# Side-chain recognition between a nanobody and a nucleotidyl transferase domain

The target is a polymerase nucleotidyl transferase domain-containing protein from Sphingobacteriales, and the sequence used may represent only one domain. The binder is a 118-residue nanobody.

Target sequence: MLVFNHHGHLIPNTNIKSNLLEFQVEFVDKINTPRRYELFAKYNHYSSSLKAVLNELPLLQWIDGSFVTKKAAPGDIDLVTFIDDRSVNLLGGAIEQFKYPFSMEIYGVDAYLVKTYRREDKKYPLYIGDSMYWMNSFDKTQSGRNGKKLPKGFLEIIY

Starting nanobody: QVKLEESGGGLVQAGGSLRLSCAASGSVNSNLVMGWFRQAPGKEREFVADILLFANLEYYADSVKGRFTIYRDNYKNTVYLQMNSLKPEDTAVYYCNAFNWKTGQDYWGQGTQVTVSS

The predicted pose of the binder on its target:
């Protein structure tokens, strides 16, 4: 069950485990605005397209931005998808459509990818570093007019 | 220093389930990756699954995906490995590992035997 503070932000300020149904119900159906249905449709198009090129493997995603708040008319959906490095290498150039800026141009979502590496891989620290970067980016608001960033949670789902 | 204590091993028939536990004590912090390796007789130790403590991010070896689930109890500093649909080839000594990715330090438990009969 999702918990919000009086600003309409998720708490605690970390990756909150959820699922696609809860994501749709809480942020689309309950808030019930045309903008949210539009953004959710773009998210589904992006995620189903990415899943298809990955042979229908489950997608681990972190979902952020004003979409995962109680704001009636959010600007966009920000997300990161975690993908095994071997899958990225096999896709080659085909993966580029799923990364910013093409993720925005083609799918209308502000989407990024984090490559995951096996523990024995010398690049394993890159996976950890990228994961921490996005945690630090997503666990607070963007700076407001007063320059203050407020803590807020974000969603972790498997598509 | 991190101390790790495994439990939950045993004998089970193929298709069965077991849950391994790894209780961590000492300097447990978010710089740790905790997980499981296994070693069958005459084979090298192989990776099974791990979890990054700062975000509970899970990763699985291909041979166990869909059958094994790693998770943790934040309050008890305990990591669990739920092993379902067990096969004879899963028979091994299972070792809990904690890896501090900032220092490069590994910590190992003593191991727990898992035996899957056909």
């Amino acid at each position: 069950m999702l918990v919000f503070n009086h600003h309409g932000h998720l708490i605690p300020n970390t990756n909150i485990k959820s699922n696609l149904l809860e994501f749709q119900v809480e942020f689309v159906d309950k808030i019930n605005t045309p903008r949210r249905y539009e953004l959710f449709a773009k998210y589904n198009h992006y995620s189903s397209s990415l899943k298809a090129v990955l042979n229908e493997l489950p997608l681990l995603q972190w979902i952020d931005g004003s979409f995962v708040t109680k704001k009636a008319a959010p600007g966009d959906i920000d997300l990161v998808t975690f993908i095994d490095d071997r899958s990225v290498n096999l896709l080659g150039g085909a993966i580029e459509q799923f990364k910013y800026p093409f993720s925005m141009e083609i799918y209308g979502v502000d989407a990024y990818l984090v490559k995951t590496y096996r523990r024995e891989d010398k690049k394993y620290p890159l996976y950890i570093g990228d994961s921490m970067y996005w945690m630090n980016s997503f666990d607070k608001t963007q700076s407001g007019r007063n320059g203050k960033k407020l803590p807020k949670g974000f969603l972790e789902i498997i598509y | 220093q991190v101390k790790l204590e495994e439990s939950g091993g045993g004998l089970v028939q193929a298709g069965g389930s077991l849950r391994l536990s790894c209780a961590a004590s000492g300097s447990v912090n978010s710089n740790l990756v905790m997980g499981w390796f296994r070693q069958a007789p005459g084979k090298e130790r192989e990776f099974v699954a791990d979890i990054l403590l700062f975000a509970n991010l899970e990763y699985y070896a291909d041979s166990v995906k869909g059958r094994f689930t790693i998770y943790r109890d934040n309050y008890k500093n305990t990591v669990y490995l739920q092993m379902n649909s067990l096969k004879p080839e899963d028979t091994a000594v299972y070792y809990c590992n904690a890896f501090n990715w900032k220092t490069g330090q590994d910590y190992w438990g003593q191991g727990t035997q898992v035996t899957v009969s056909s």

Residues are numbered sequentially along each chain, without an antibody numbering scheme. All structures and binding effects described here come from computer prediction, not from experiment.

The site on the target combines a helical stretch from Tyr124 to Met135, strand residues including Asn15, Lys17, Trp62 and Phe82, and a loop bearing Arg118 and Arg119. The starting nanobody meets the helix and strands mainly through CDR2, while CDR3 and the framework gather around the target's Arg119.

Each round makes two changes to the template, the best design so far. A variant becomes the new template only if it outperforms the old one in silico.

## Round 1: V33F and L52F

V33F with L52F is predicted to impair binding severely. In the template, Val33 of CDR1 only grazes the target's Tyr124 and Ile128, and Leu52 of CDR2 rests against Tyr127. The variant cannot be placed reliably on the target. Two added rings may crowd the same face of the helix, and the starting design remains the template.

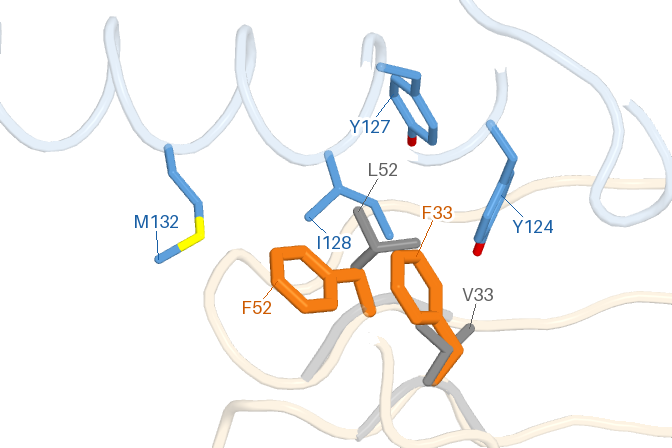
V33F and L52F are laid onto the earlier pose near Tyr124, Tyr127 and Ile128, with old side chains gray, new ones orange and target residues blue. Throughout, dashed lines are the polar contacts of just the one model drawn; the discussion ignores those that don't recur across predictions.

## Round 2: L57V and N97K

Computed binding goes down sharply with L57V and N97K, and no dependable pose emerges. The binder's Leu57 in CDR2 normally reaches the target's Trp62 and Phe82, while Asn97 in CDR3 hydrogen-bonds to Arg119. Valine may be too short for the aromatic patch, and lysine would bring a positive charge close to the arginine.

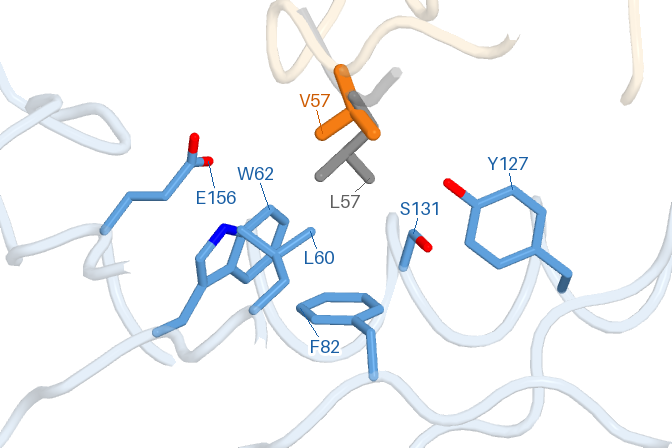
L57V is shown with the target's Trp62, Phe82 and Tyr127.

## Round 3: L57I and F99M

The variant carrying L57I and F99M underperforms in silico. The binder's Ile57 keeps the target's Trp62 but loses Phe82, perhaps because it branches closer to the backbone than leucine. In CDR3, Met99 touches Arg119 and Tyr124 as phenylalanine did. Elsewhere, the binder's Asp50 trades its hydrogen bond to Tyr124 for a salt bridge with Arg119, and Tyr59 loses its bond to the target's Asp84. Even conservative changes can rearrange a polar network.

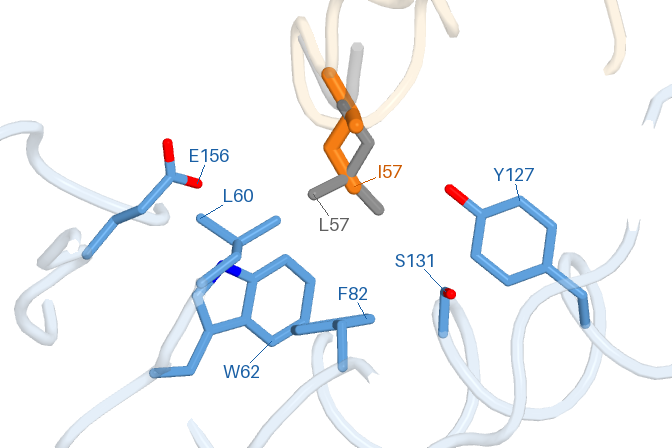
L57I appears beside the target's Leu60, Trp62 and Phe82.

## Round 4: L57V and W101I

Together, L57V and W101I are computed to be strongly unfavorable. The template's Trp101 in CDR3 covers the target's Ile128 and Met132, and Leu57 lies against Trp62 and Phe82. The variant's placement is uncertain, but smaller side chains plausibly leave both hydrophobic patches underfilled.

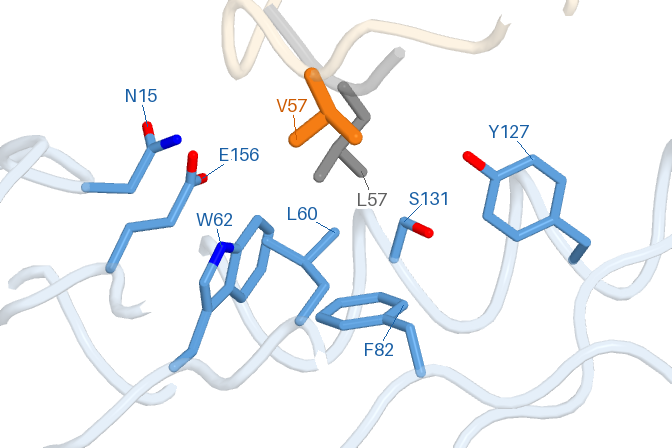
L57V is drawn among the target's Asn15, Trp62 and Phe82.

## Round 5: F54L and F99M

F54L combined with F99M is predicted to be highly damaging, leaving no credible pose. The binder's Phe54 in CDR2 spans the target's Ser131, Met132 and Met135, and Phe99 contacts Arg119 and Tyr124. Both aromatic rings are removed. Since Met99 allows a pose in round 3, suspicion falls on Leu54 or on the combination.

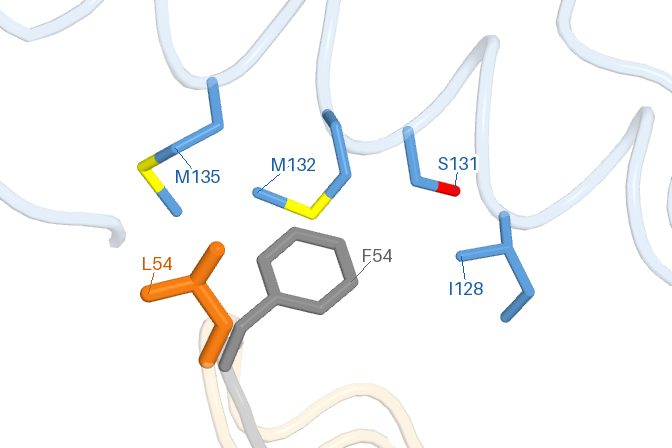
F54L is shown against the target's Ser131, Met132 and Met135.

## Round 6: F54I and Y59D

F54I and Y59D are predicted to be tolerated, with essentially no change, so the template stays. The binder's Ile54 retains only the target's Met132. In CDR2, Tyr59 had hydrogen-bonded to Asp84 and touched Thr116 and Arg118; Asp59 instead bonds to and lies against Tyr127. That new interaction may offset the losses. Apparently position 54 can do without a ring in some settings.

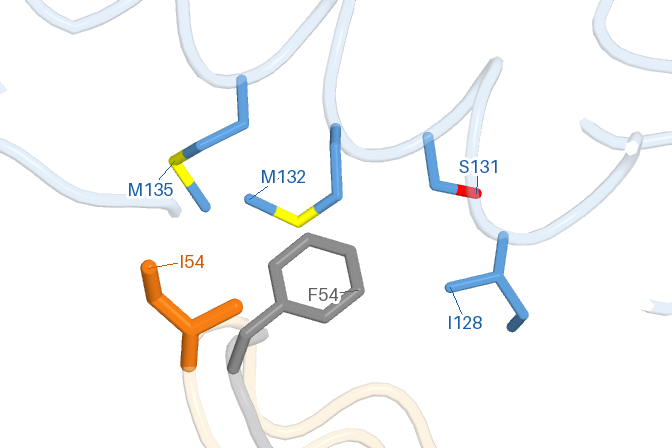
F54I sits near the target's Ile128, Met132 and Met135.

## Round 7: L52F and L57K

With L52F and L57K, computed binding falls steeply and the pose becomes unreliable. The binder's Leu52 had contacted the target's Tyr127, and Leu57 had contacted Trp62 and Phe82. Burying lysine's charge in that aromatic patch would be costly, and the extra bulk at position 52 may add to the penalty.

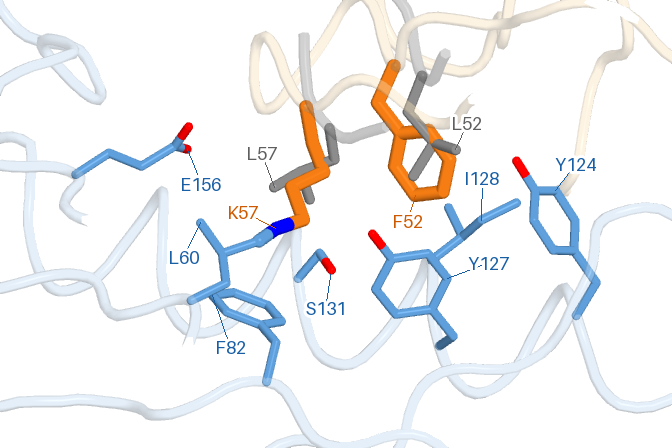
L57K and L52F are drawn with the target's Phe82, Tyr124, Tyr127 and Ile128.

## Round 8: D50L and F54L

D50L paired with F54L underperforms badly in silico, and no trustworthy complex is found. Leucine cannot reproduce the hydrogen bond from the binder's Asp50 in CDR2 to the target's Tyr124. It may also fit Met132 and Met135 less well than Phe54 does. Both Leu54 variants fare poorly, but neither tests that change alone.

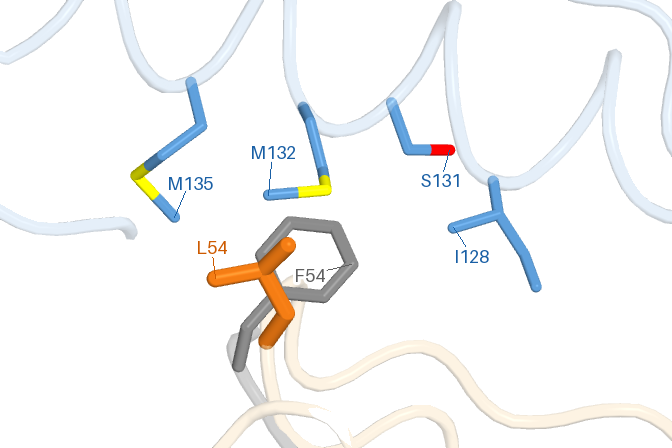
F54L is laid onto the earlier pose beside the target's Ser131, Met132 and Met135.

## Round 9: L52W and W101V

L52W and W101V are predicted to impair binding greatly. The largest side chain replaces the binder's Leu52 beside the target's Tyr127, while a small one replaces Trp101 over Ile128 and Met132. With no convincing pose to inspect, crowding at one position and a gap at the other remain inferences.

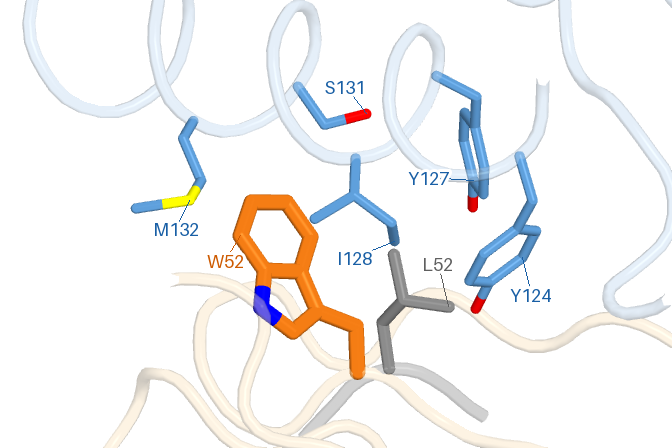
L52W is shown by the target's Tyr124, Tyr127 and Ile128.

## Round 10: W101K and D106Y

The combination of W101K and D106Y is computed to be very unfavorable, and its binding mode is unresolved. Lysine offers the target's Ile128 and Met132 a thin, charged chain in place of a broad ring. Tyrosine cannot form the salt bridge between the binder's Asp106 in CDR3 and the target's Arg119. Either loss could matter.

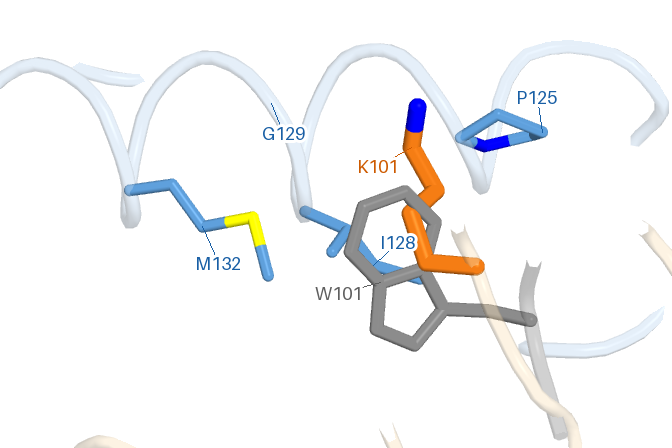
W101K appears with the target's Pro125, Ile128 and Met132.

## Round 11: L52R and D106M

Computed binding drops far below the template's with L52R and D106M, and the nanobody finds no well-defined position. A long cation replaces the binder's Leu52 at the target's Tyr127, and methionine removes the charge that paired with Arg119. The more positive surface probably suits this arginine-bearing site poorly.

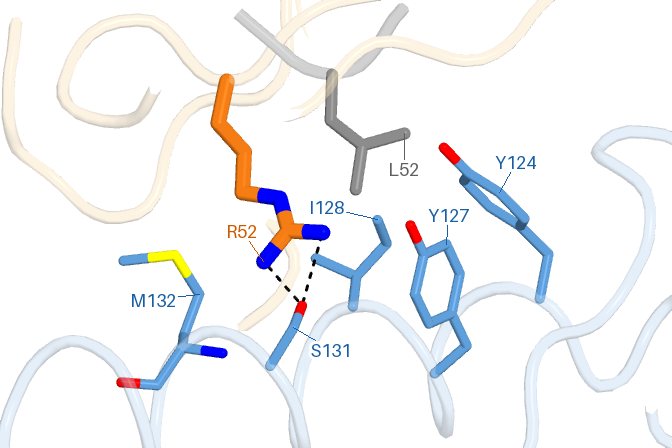
L52R is drawn near the target's Tyr124, Tyr127 and Ile128.

## Round 12: L52F and D106E

L52F with D106E is predicted to be severely damaging. The binder's Phe52 extends leucine's contact with the target's Tyr127 to Tyr124 and Ile128, and Glu106 preserves the salt bridge to Arg119. These contacts do not explain the loss. Every Phe52 variant so far underperforms, which suggests that touching more of the helix need not mean fitting it better.

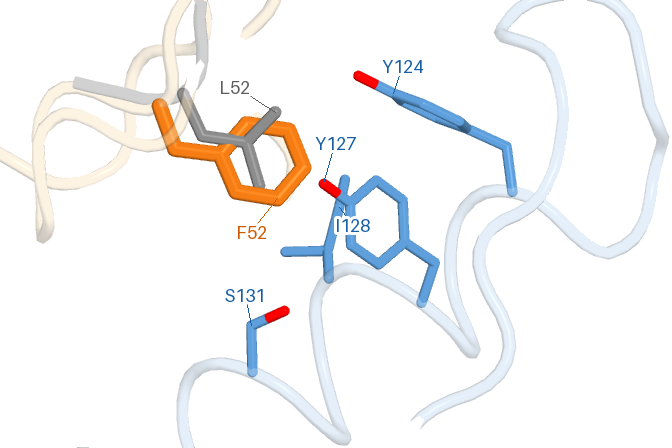
L52F is shown among the target's Tyr124, Tyr127, Ile128 and Ser131.

## Round 13: D50Q and F99Y

D50Q and F99Y underperform by a wide margin in silico. The binder's Gln50 keeps the hydrogen bond to the target's Tyr124 and also leans against it, while Tyr99 retains phenylalanine's contacts with Arg119 and Tyr124. No lost contact accounts for the result. Removing a negative charge near Arg119, or burying a new hydroxyl, could be responsible.

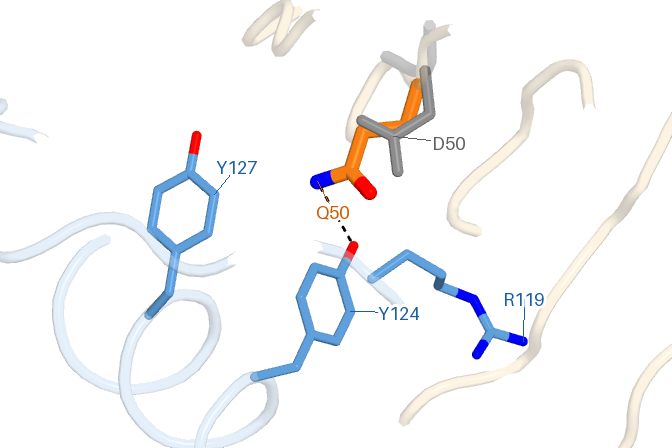
D50Q lies beside the target's Arg119, Tyr124 and Tyr127.

## Round 14: L52G and L57P

L52G together with L57P is computed to be strongly unfavorable and yields no reliable pose. The binder loses the leucines that meet the target's Tyr127, Trp62 and Phe82. Glycine also loosens the backbone while proline restricts it, so CDR2 may change shape. The template is still the starting design.

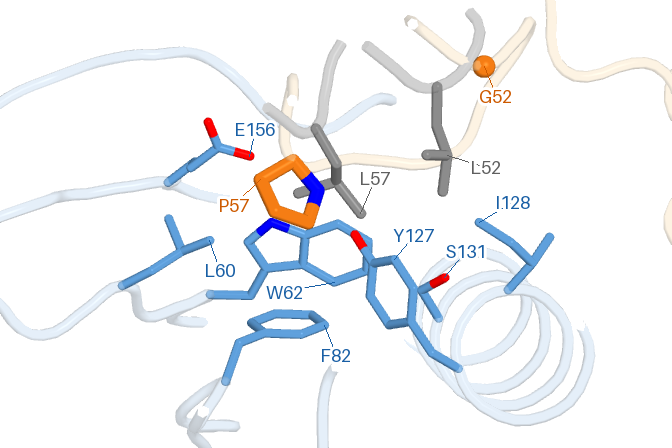
L57P and L52G are shown with the target's Trp62, Phe82 and Tyr127.

## Round 15: D50E and W101Y

D50E with W101Y is predicted to improve binding, and the variant becomes the template. The binder's Glu50 keeps aspartate's hydrogen bond to the target's Tyr124, rests against that ring and adds a salt bridge to Arg119. Its extra methylene seems to let one carboxylate serve both partners. Glutamine has similar reach but lacks the charge.

The binder's Tyr101 covers Ile128 and Met132 as tryptophan did, so a smaller aromatic appears sufficient. Elsewhere, Leu52 gains contact with the target's Ile128 and framework Phe47 loses Arg119. The salt bridge is an appealing explanation, although neither change is tested alone.

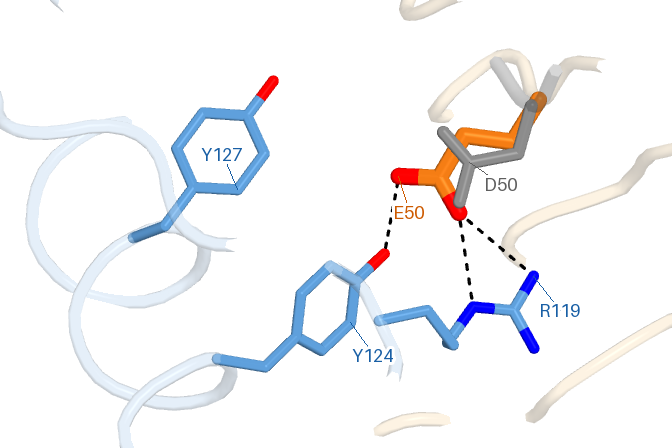
D50E is drawn with the target's Arg119, Tyr124 and Tyr127.

## Round 16: V28I and F99L

Computed binding stays about level with V28I and F99L, and neither is carried forward. Position 28 in CDR1 has no lasting contact with the target as valine or isoleucine. The binder's Leu99 keeps Arg119 but gives up Tyr124, and the salt bridge from Asp106 disappears. These losses carry little apparent cost, possibly because Glu50 still pairs with the arginine.

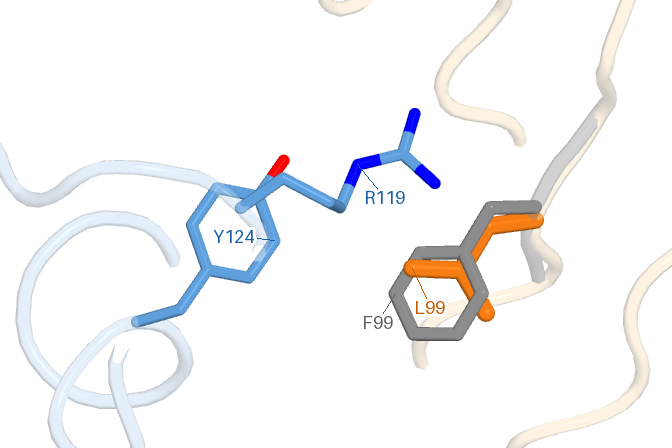
F99L appears next to the target's Arg119 and Tyr124.

## Round 17: L52P and Y59A

L52P and Y59A are predicted to be advantageous, and both enter the template. Neither new residue touches the target consistently. The binder gives up Leu52's contacts with Tyr127 and Ile128, along with Tyr59's hydrogen bond to Asp84 and contact with Arg118.

The gain seems to be indirect. The binder's Val33 and Phe54 now meet the target's Ile128, and Asn56 takes over from Ala55 in forming a backbone hydrogen bond to Asn15, although Leu57 leaves Phe82. Proline may hold CDR2 in a useful shape while freeing space beside the helix.

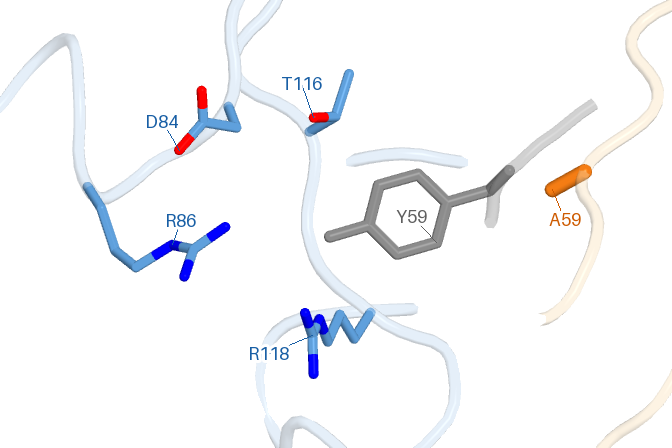
Y59A is shown with the target's Asp84, Arg86, Thr116 and Arg118.

## Round 18: A59Y and F99L

The variant with A59Y and F99L outperforms the template in silico and replaces it. The restored Tyr59 lies against the target's Arg118, which alanine did not reach. The binder's Leu99 keeps Arg119 and Tyr124 while dropping phenylalanine's contact with Pro125, and Val33 gains a backbone hydrogen bond to Arg119.

F99L is part of a neutral pair in round 16, so the tyrosine may supply the benefit, though the surroundings now differ. Its return also suggests that proline, more than alanine, lies behind the previous gain.

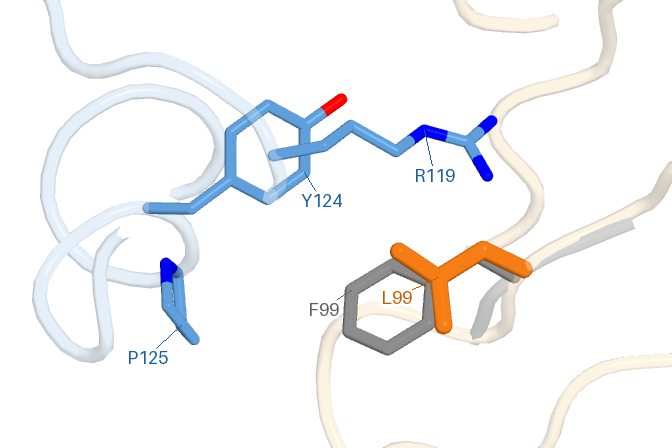
F99L is drawn against the target's Arg119, Tyr124 and Pro125.

## The design with D50E, L52P, F99L and W101Y

The round 18 variant is the best overall. It far outperforms the starting nanobody in silico, and its interface is predicted with confidence.

Final nanobody: QVKLEESGGGLVQAGGSLRLSCAASGSVNSNLVMGWFRQAPGKEREFVAEIPLFANLEYYADSVKGRFTIYRDNYKNTVYLQMNSLKPEDTAVYYCNALNYKTGQDYWGQGTQVTVSS

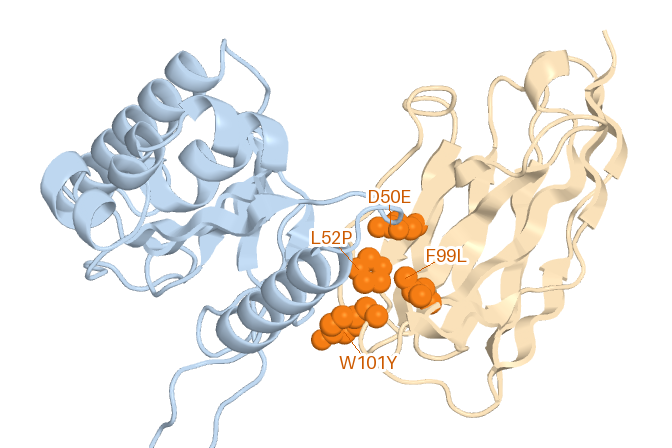
The whole final complex shows the target in pale blue and the binder in pale orange, with side chains that differ from the start as orange spheres.

## What this target wants from a binder

The predictions favor a binder that surrounds the target's Arg119. Glu50 and Asp106 supply salt bridges, Asn97 and the backbone of Val33 supply hydrogen bonds, and Phe37 and Leu99 give nonpolar cover. Glu50 also bonds to the target's Tyr124.

Along the target's helix, the favored arrangement is Phe54 over Ile128, Ser131, Met132 and Met135, with an aromatic at position 101, here tyrosine, covering Pro125 to Met132. Position 52 does best as a compact, rigid proline. Leucine remains the choice at position 57, where it meets the target's Trp62 and Tyr127. Around it, the binder's Asn56 makes backbone hydrogen bonds to Asn15 and Lys17, Glu58 pairs with Lys17, and Tyr59 rests on Arg118.

The predictions argue against bulky residues at position 52, loss of the negative charge at 50 or 106, replacement of Leu57, nonaromatic residues at 101, and new positive charges in the interface. Because the changes are all made in pairs, these preferences are inferred from patterns across variants.